# Designing a minibinder for an Ig-like domain-containing protein

The target is an Ig-like domain-containing protein from Latimeria chalumnae.

Target sequence: FSPEKIQGDTVFQQDSILTVKEKEDVKLHCNFTTADLSPYLFWYQQYPGDSLKYILRKNKNGIDDKATGFNRFDAQLERDNTIILKIESVEVKDAAVYYCALSRT

Starting binder sequence: ESYPRLDANMWPFILAFFQRLFPGVSPEEIREVLEELVRTGRLEFFYDEERGKYLLPVGNVIYVADEFEELEDPLEEVFREYLEEWRRRNQ

Predicted starting complex, target first:
């Protein structure tokens, strides 16, 4: 596989599709590299045929914005430049494609 | 909520953008390839108005940018790959 490239920054996402086992907690991983000391990381959700739906934005200080309707969703930023989307008590409606993205400050 | 941004208002801008990226390709071929990319769903991008971001999904990642021009590298790659396929089919 090849990392997707914006100049100097890379994002690699191992799992973008959620298949559902109800009531389990799920973690989706995304690795990134960047020269930005305080990058913003985003998660978006997409059902087939639909537009991308914003979930949340996070930097090293915490989640600084989260969309209405995503109460069961959270994110954690690891020291190894991994951001993890966490979905508690997964429901059938959570079956979708999930994208992580990196944006400079 | 984002919305699809490859629409009639943006179409002339998109055509000019790719013509500048690929000056060795005729404007007619640029248009034909882009129309096929859109028709087959291989090129689609969105604008998230509340965050002021262009969103370009490619494979299992999404590129996020304040300005459309910041998406030049992934857009060039998508078009170049498809142009090669297009030319093989239309030998």
């Amino acid at each position: 596989f090849s990392p997707e490239k914006i100049q100097g920054d890379t994002v690699f996402q191992q799992d973008s599709i959620l298949t559902v086992k109800e009531k389990e907690d799920v973690k989706l991983h995304c690795n990134f590299t960047t020269a930005d000391l305080s990058p913003y990381l985003f998660w978006y959700q997409q059902y087939p045929g639909d537009s991308l739906k914003y979930i949340l934005r996070k930097n090293k200080n915490g989640i600084d914005d989260k969309a209405t309707g995503f109460n069961r969703f959270d994110a954690q930023l690891e020291r190894d430049n991994t951001i993890i989307l966490k979905i508690e008590s997964v429901e059938v409606k959570d079956a979708a494609v999930y994208y992580c993205a990196l944006s400079r400050t | 909520e984002s919305y699809p941004r490859l629409d009639a208002n943006m179409w002339p801008f998109i055509l000019a953008f790719f013509q500048r990226l690929f000056p060795g390709v005729s404007p007619e071929e640029i248009r034909e390839v882009l129309e096929e990319l859109v028709r087959t769903g291989r090129l689609e991008f969105f604008y998230d108005e509340e965050r002021g971001k262009y969103l370009l999904p490619v494979g299992n990642v999404i590129y996020v940018a304040d300005e459309f021009e910041e998406l030049e590298d992934p857009l060039e790659e998508v078009f170049r790959e498809y142009l090669e396929e297009w030319r093989r089919r239309n030998q």

All structures here are computer-generated, and every effect on binding is predicted from them rather than measured.

## 1. Positions 62 and 63

With I to L at position 62 and Y to N at position 63, would the binder hold the target better or worse than the starting design?

Result: Worse, by prediction. Both mutations lie in the binder's third strand. Neither design settles into a reliable placement on the target, so contacts cannot explain the drop. The starting design remains the running best.

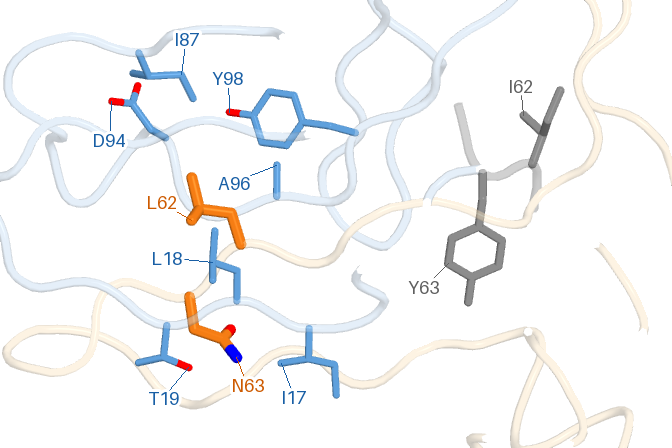
I to L at position 62 and Y to N at position 63, with the old binder overlaid on the new pose near target L18, T19 and Y98 (old side chains gray, new ones orange, target residues blue). In every panel, a dashed line is a polar contact in that particular model; a bond that most other predictions lack is treated as absent in the text.

## 2. Positions 1 and 38

Do E to Q at position 1 and V to A at position 38 tend to improve or spoil binding?

Result: They are predicted to spoil it. One removes a charge at the binder's N-terminus, and the other shortens a side chain in its second helix. The placement stays uncertain, leaving no contacts to interpret, and neither mutation is kept.

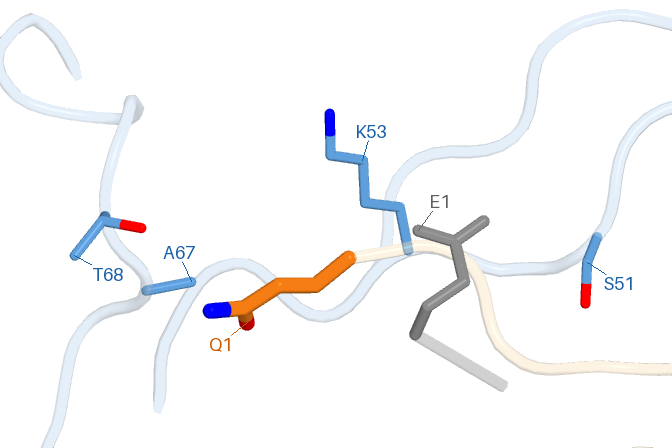
E to Q at position 1, near target S51, K53, A67 and T68.

## 3. Position 64

Is binding lost with V to L at position 64?

Result: No, the predicted gain is large. The binder now takes a well-defined position, with L64 in its third strand resting against target F42 and A101. Leucine reaches farther than valine and plausibly fills this hydrophobic patch better. This variant becomes the running best.

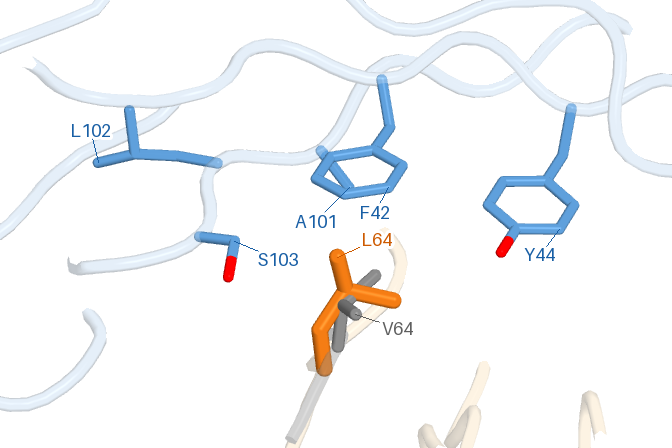
V to L at position 64, among target F42, Y44, A101, L102 and S103.

## 4. Position 77

Would a variant with E to F at position 77 bind better or worse than the running best?

Result: Far worse, in the prediction. E77, in the binder's third helix, lies against target F1. Pairing two aromatic rings might seem attractive, but the variant loses its defined placement, perhaps because the rigid ring does not fit. E77 stays.

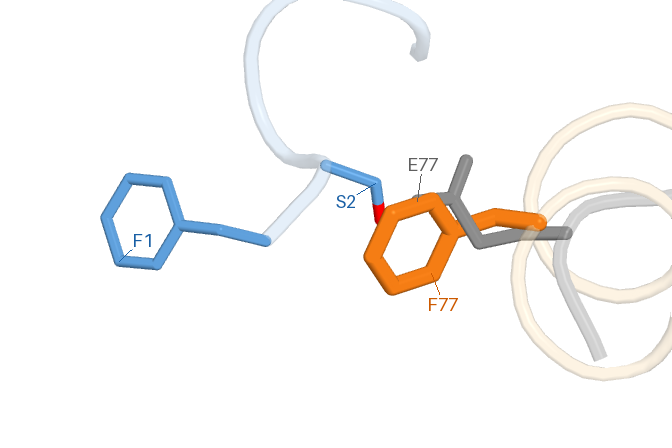
E to F at position 77, beside target F1 and S2.

## 5. Position 2

Does S to T at position 2 tend to help or harm binding?

Result: It seems to do neither, as computed. In the binder's opening loop, S2 hydrogen-bonds to target S51 and L52. Threonine keeps the side-chain bond to the L52 backbone and adds packing there, but loses the bonds made by its own backbone. Binder R51 gains a salt bridge to target D65. These changes may cancel, and the running best stands.

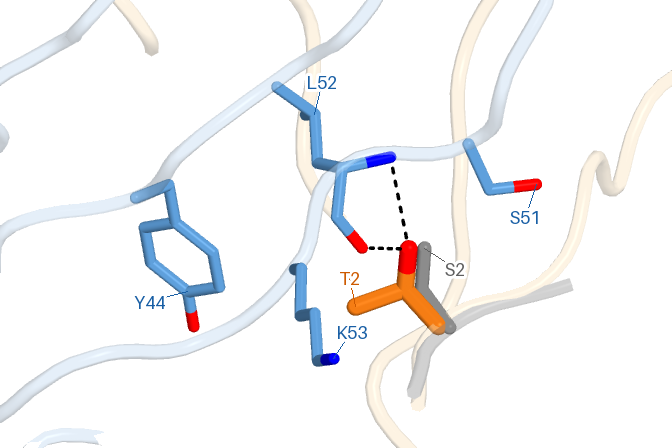
S to T at position 2, near target S51, L52 and K53.

## 6. Positions 55, 57, 61 and 77

Is binding lost with L to V at position 55, P to R at position 57, V to Q at position 61 and E to L at position 77?

Result: No, predicted binding improves, and the binder shifts on the target. In the second strand, R57 lies along target L52 and Y99, where proline only grazed L52, while V55 draws back from target Y44 and L52. Third-strand Q61 loosens the contact with target V11, and helical L77 gives up target F1.

Binder E44 gains hydrogen bonds to target Q46 and the L52 backbone, as binder S2 loses its bonds to L52. No single mutation can take the credit, and all four are carried forward.

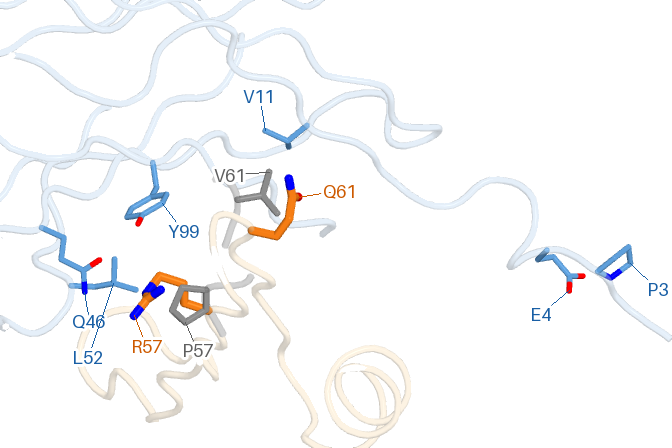
P to R at position 57 and V to Q at position 61, with target V11, Q46, L52 and Y99.

## 7. Position 53

With K to Y at position 53, would the binder grip the target more or less tightly than the running best?

Result: Far less tightly, by prediction. K53, in the binder's second strand, hydrogen-bonds to target S103. Tyrosine can also donate a hydrogen bond, but its stiff ring probably cannot follow lysine's flexible path. The placement becomes unreliable, and K53 stays.

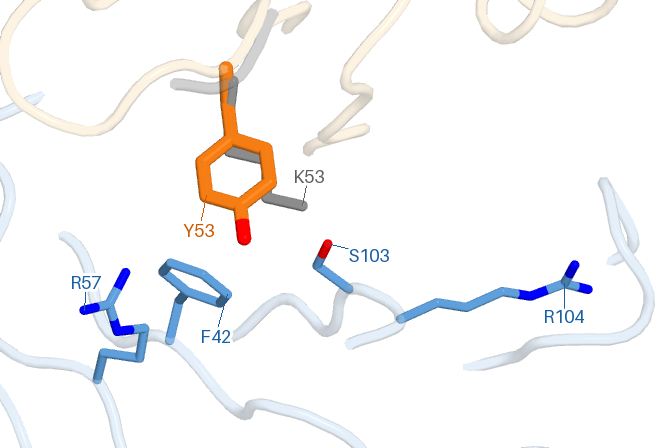
K to Y at position 53, near target F42, R57, S103 and R104.

## 8. Positions 51 and 62

Do R to F at position 51 and I to F at position 62 tend to improve or spoil binding?

Result: They are predicted to spoil it badly. Binder loop residue R51 leans on target F42 and Y54, while I62 nestles among target Y44, L52, Y99 and A101. The variant has no dependable placement and is dropped. A ring may crowd the site around position 62, though either mutation could be responsible.

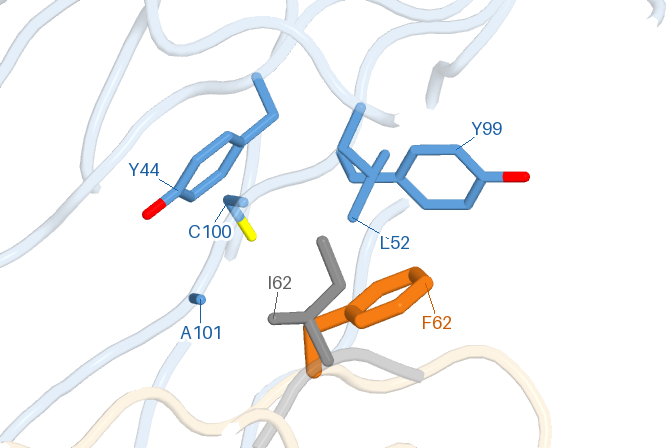
I to F at position 62, among target Y44, L52, Y99 and A101.

## 9. Positions 50 and 62

Is binding lost with E to K at position 50 and I to V at position 62?

Result: No, the prediction shows a gain. Loop position 50 reverses its charge but makes no lasting target contact either way. V62 retains isoleucine's neighbors, target Y44, L52, Y99 and A101, so a smaller branched side chain appears sufficient. Binder K53 also comes to rest on target F42. Both mutations join the running best, their separate effects unknown.

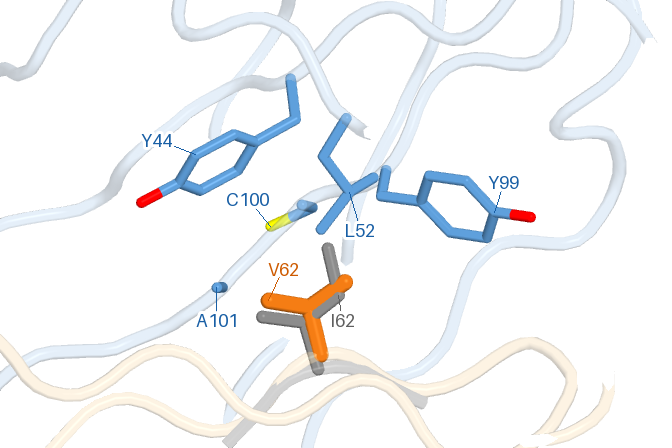
I to V at position 62, among target Y44, L52, Y99 and A101.

## 10. Positions 4 and 44

Would a variant with P to S at position 4 and E to M at position 44 bind better or worse than the running best?

Result: Worse, as modelled. Loop position 4 only brushes target S51 in both designs. In the first strand, M44 lies against target S51 and L52 but gives up glutamate's hydrogen bond to target Q46. Binder R5 also loses its bond to the target G49 backbone. Nonpolar contact may be a poor exchange for these bonds, and the pair is discarded.

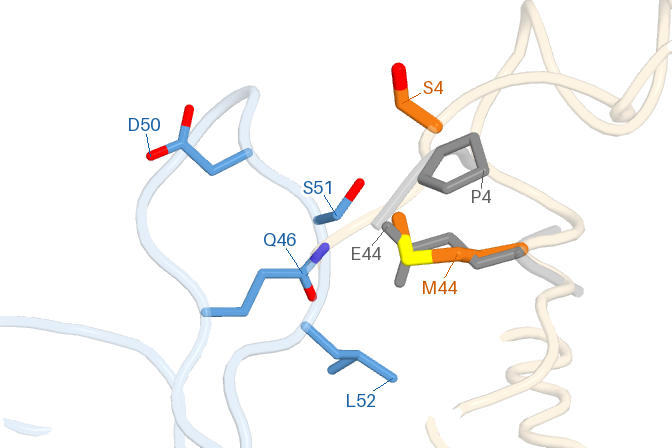
E to M at position 44 and P to S at position 4, near target Q46, D50, S51 and L52.

## 11. Positions 51 and 62

Do R to M at position 51 and V to P at position 62 tend to help or harm binding?

Result: They are expected to harm it greatly, and the binder no longer docks convincingly. Methionine cannot form the salt bridge that binder R51 makes with target D65. Proline lacks a backbone NH and may distort the strand that holds V62 against target Y44 and Y99. Either could explain the fall, and neither is kept.

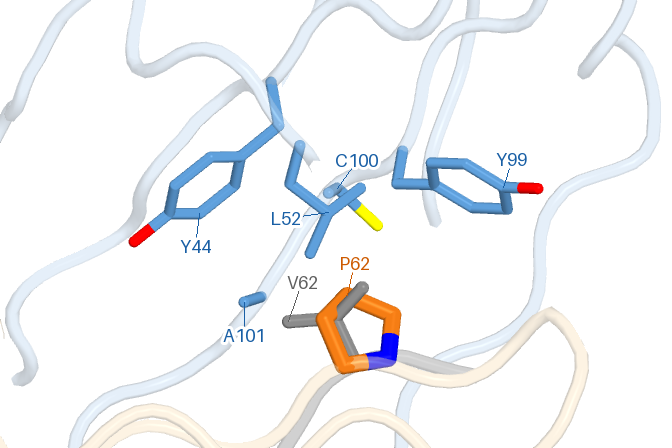
V to P at position 62, among target Y44, L52, Y99 and A101.

## 12. Position 74

Is binding lost with P to V at position 74?

Result: No, it is predicted to strengthen. P74, in the third helix, has no regular partner on the target, whereas valine meets target I6. Binder V58 and Y63 now reach target F1, and binder Q61 reaches target P3, although binder R51 and K53 leave target F42. A better hold on the target's N-terminal stretch likely outweighs that loss. This variant is the new running best.

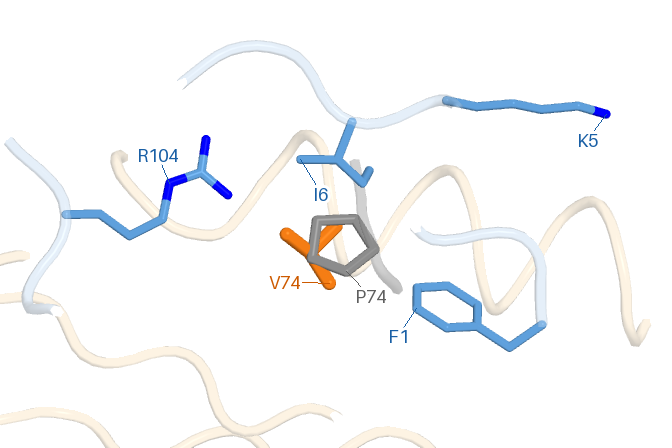
P to V at position 74, near target F1, K5, I6 and R104.

## 13. Positions 6 and 82

Would a variant with L to I at position 6 and Y to F at position 82 bind the target better or worse than the running best?

Result: Better, by prediction. Neither loop position 6 nor third-helix position 82 keeps contact with the target, before or after. Binder P4 settles against target G49, D50 and S51, while binder Y3 loses a backbone hydrogen bond to S51. The benefit is presumably indirect, perhaps through a repositioned opening loop. Both mutations are carried forward.

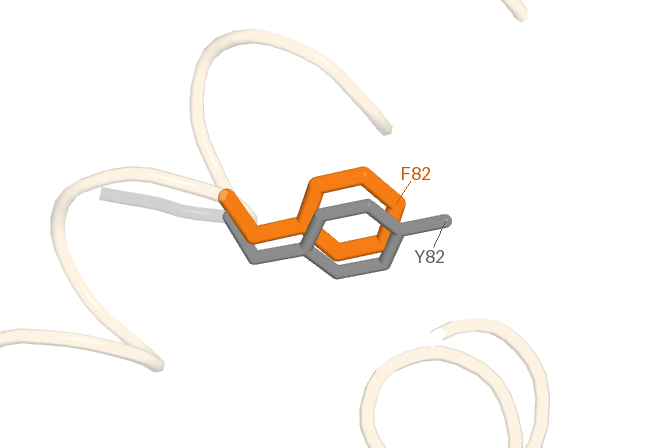
Y to F at position 82, with no target residue close enough to be drawn.

## 14. Positions 1 and 73

Do E to Q at position 1 and D to N at position 73 tend to improve or spoil binding?

Result: They spoil predicted binding by a wide margin. Binder E1 only skims target S51, and Q1 drifts away. In the third helix, D73 forms a salt bridge with target R104, which neutral asparagine trades for contact with target I6. Binder V58, Q61 and Y63 also release target F1 and P3. The lost bridge is the likelier cause, though it is not tested alone. The running best is unchanged.

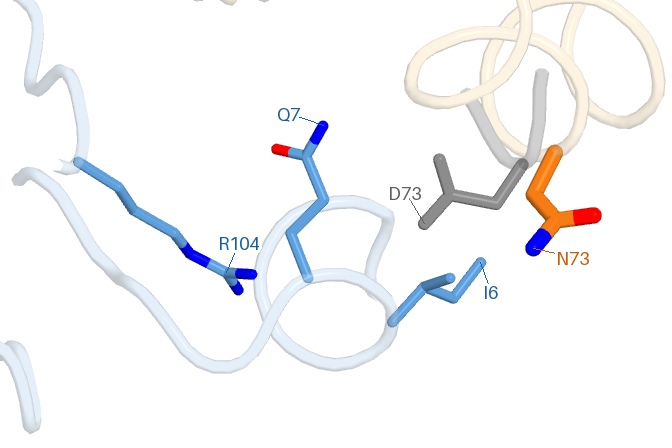
D to N at position 73, near target I6, Q7 and R104.

## 15. Positions 60 and 70

Is binding lost with N to V at position 60 and E to L at position 70?

Result: Yes, predicted binding declines steeply, leaving no trustworthy placement. Binder N60 sits in a loop, lightly touching target Y99. Helical E70 lies against target T105 and hydrogen-bonds through its backbone to target R104. Leucine could in principle keep that bond, so the contacts offer no clear explanation. Both mutations are set aside.

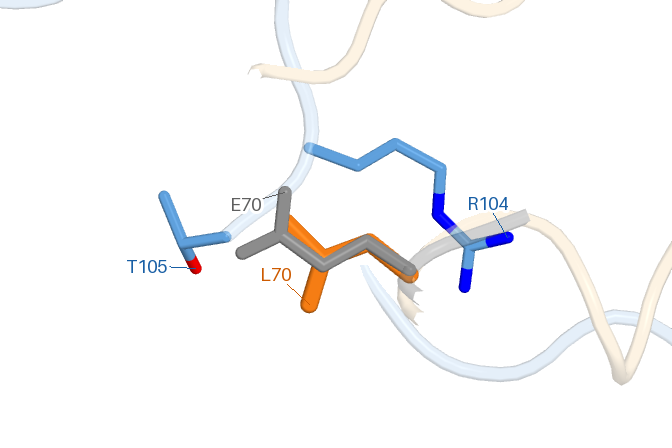
E to L at position 70, overlaid on the earlier design's pose beside target R104 and T105.

## 16. Positions 64 and 70

Would a variant with L to S at position 64 and E to W at position 70 bind better or worse than the running best?

Result: Far worse, as computed, and its placement is unresolved. Binder L64 is now surrounded by target F42, Y44, A101, L102 and S103, and its backbone pairs with that of target R104. Small, polar serine would probably leave this site underfilled, while tryptophan adds bulk near target T105. Their effects cannot be separated, and neither is kept.

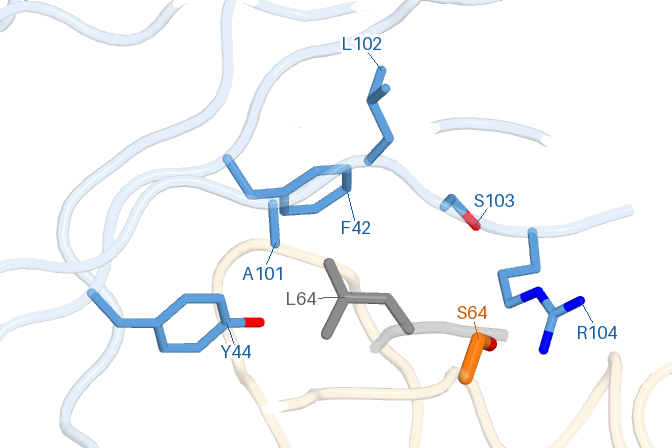
L to S at position 64, overlaid on the earlier design's pose among target F42, Y44, A101 and R104.

## 17. Position 65

Does A to Y at position 65 tend to help or harm binding?

Result: It is predicted to harm it. Third-strand A65 just reaches target S103 and R104, yet the larger tyrosine finds no stable partner. Binder Y63 loses target F1 and R104, and binder Q61 loses target P3. Binder R51 regains target F42 and D65, apparently without compensating. The ring may nudge the strand out of place, and A65 stays.

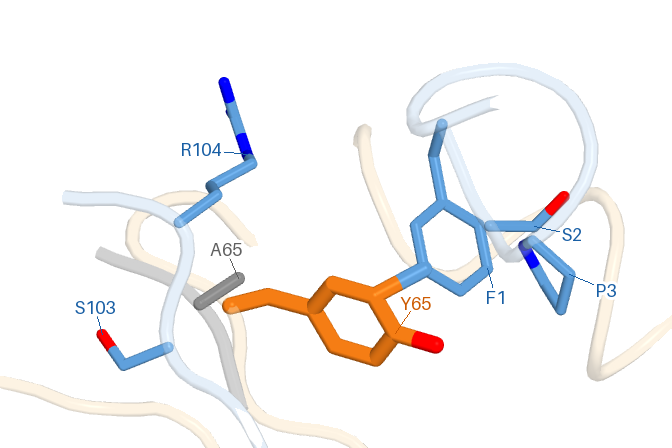
A to Y at position 65, near target F1, P3, S103 and R104.

## 18. Position 64

Is binding lost with L to F at position 64?

Result: Yes, predicted binding falls sharply. Leucine fits among target F42, Y44 and A101, but with phenylalanine the binder finds no convincing position. Since valine also fares much worse in the starting design, this site seems to select for size and shape as well as hydrophobicity. L64 stays.

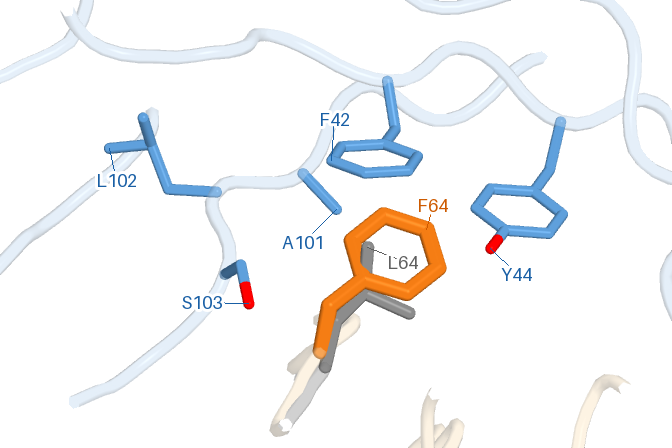
L to F at position 64, overlaid on the earlier design's pose among target F42, Y44, A101 and L102.

## 19. Position 44

With E to A at position 44, would the binder hold the target better or worse than the running best?

Result: Far worse, by prediction. Binder E44 hydrogen-bonds to target Q46, S51 and the L52 backbone, while alanine manages only a faint touch on L52. Binder V58 and Y63 also lose target F1. Together with the methionine variant, this suggests that the site needs a side chain that accepts hydrogen bonds. E44 stays.

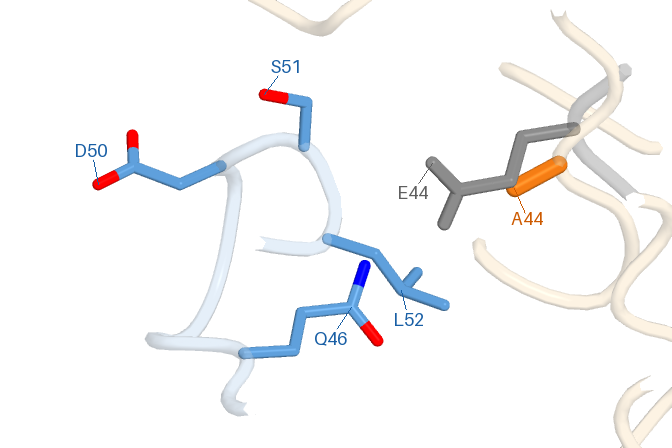
E to A at position 44, near target Q46, D50, S51 and L52.

## What the target asks of a binder

The best design overall is variant 13, which carries the mutations from variants 3, 6, 9, 12 and 13. It has a confidently modelled interface and is predicted to bind far better than the starting design.

Final binder sequence: ESYPRIDANMWPFILAFFQRLFPGVSPEEIREVLEELVRTGRLEFFYDEKRGKYVLRVGNQVYLADEFEELEDVLELVFREFLEEWRRRNQ

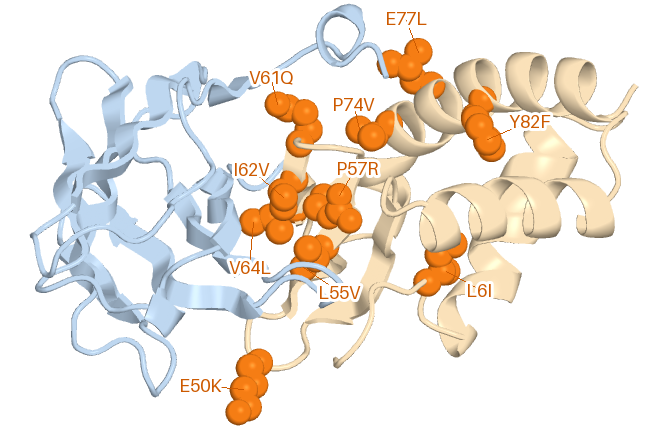
The whole final complex, with the target pale blue, the binder pale orange and side chains that differ from the start as orange spheres.

The predictions favor medium-sized aliphatic side chains on the binder's third strand: leucine at position 64 against target F42, Y44 and A101, and valine or isoleucine at position 62 among target Y44, L52, Y99 and A101. They also favor covering the target's N-terminal stretch, with binder V74 on target I6, supported in the final model by binder V58, Y63, L77 and V78 on target F1.

Around this core, the predictions favor well-placed polar groups. Binder E44 accepts hydrogen bonds from target Q46, S51 and L52, and binder K53 reaches target S103. Binder D73, which pairs with target R104, also looks worth keeping, as do R51 and E70, though these three are only ever changed alongside other positions.

The predictions disfavor removing those polar groups or introducing aromatic rings at binder positions 53, 64, 65 and 77, and possibly a ring or proline at 62. On this target, a side chain's fit appears to count for more than its bulk.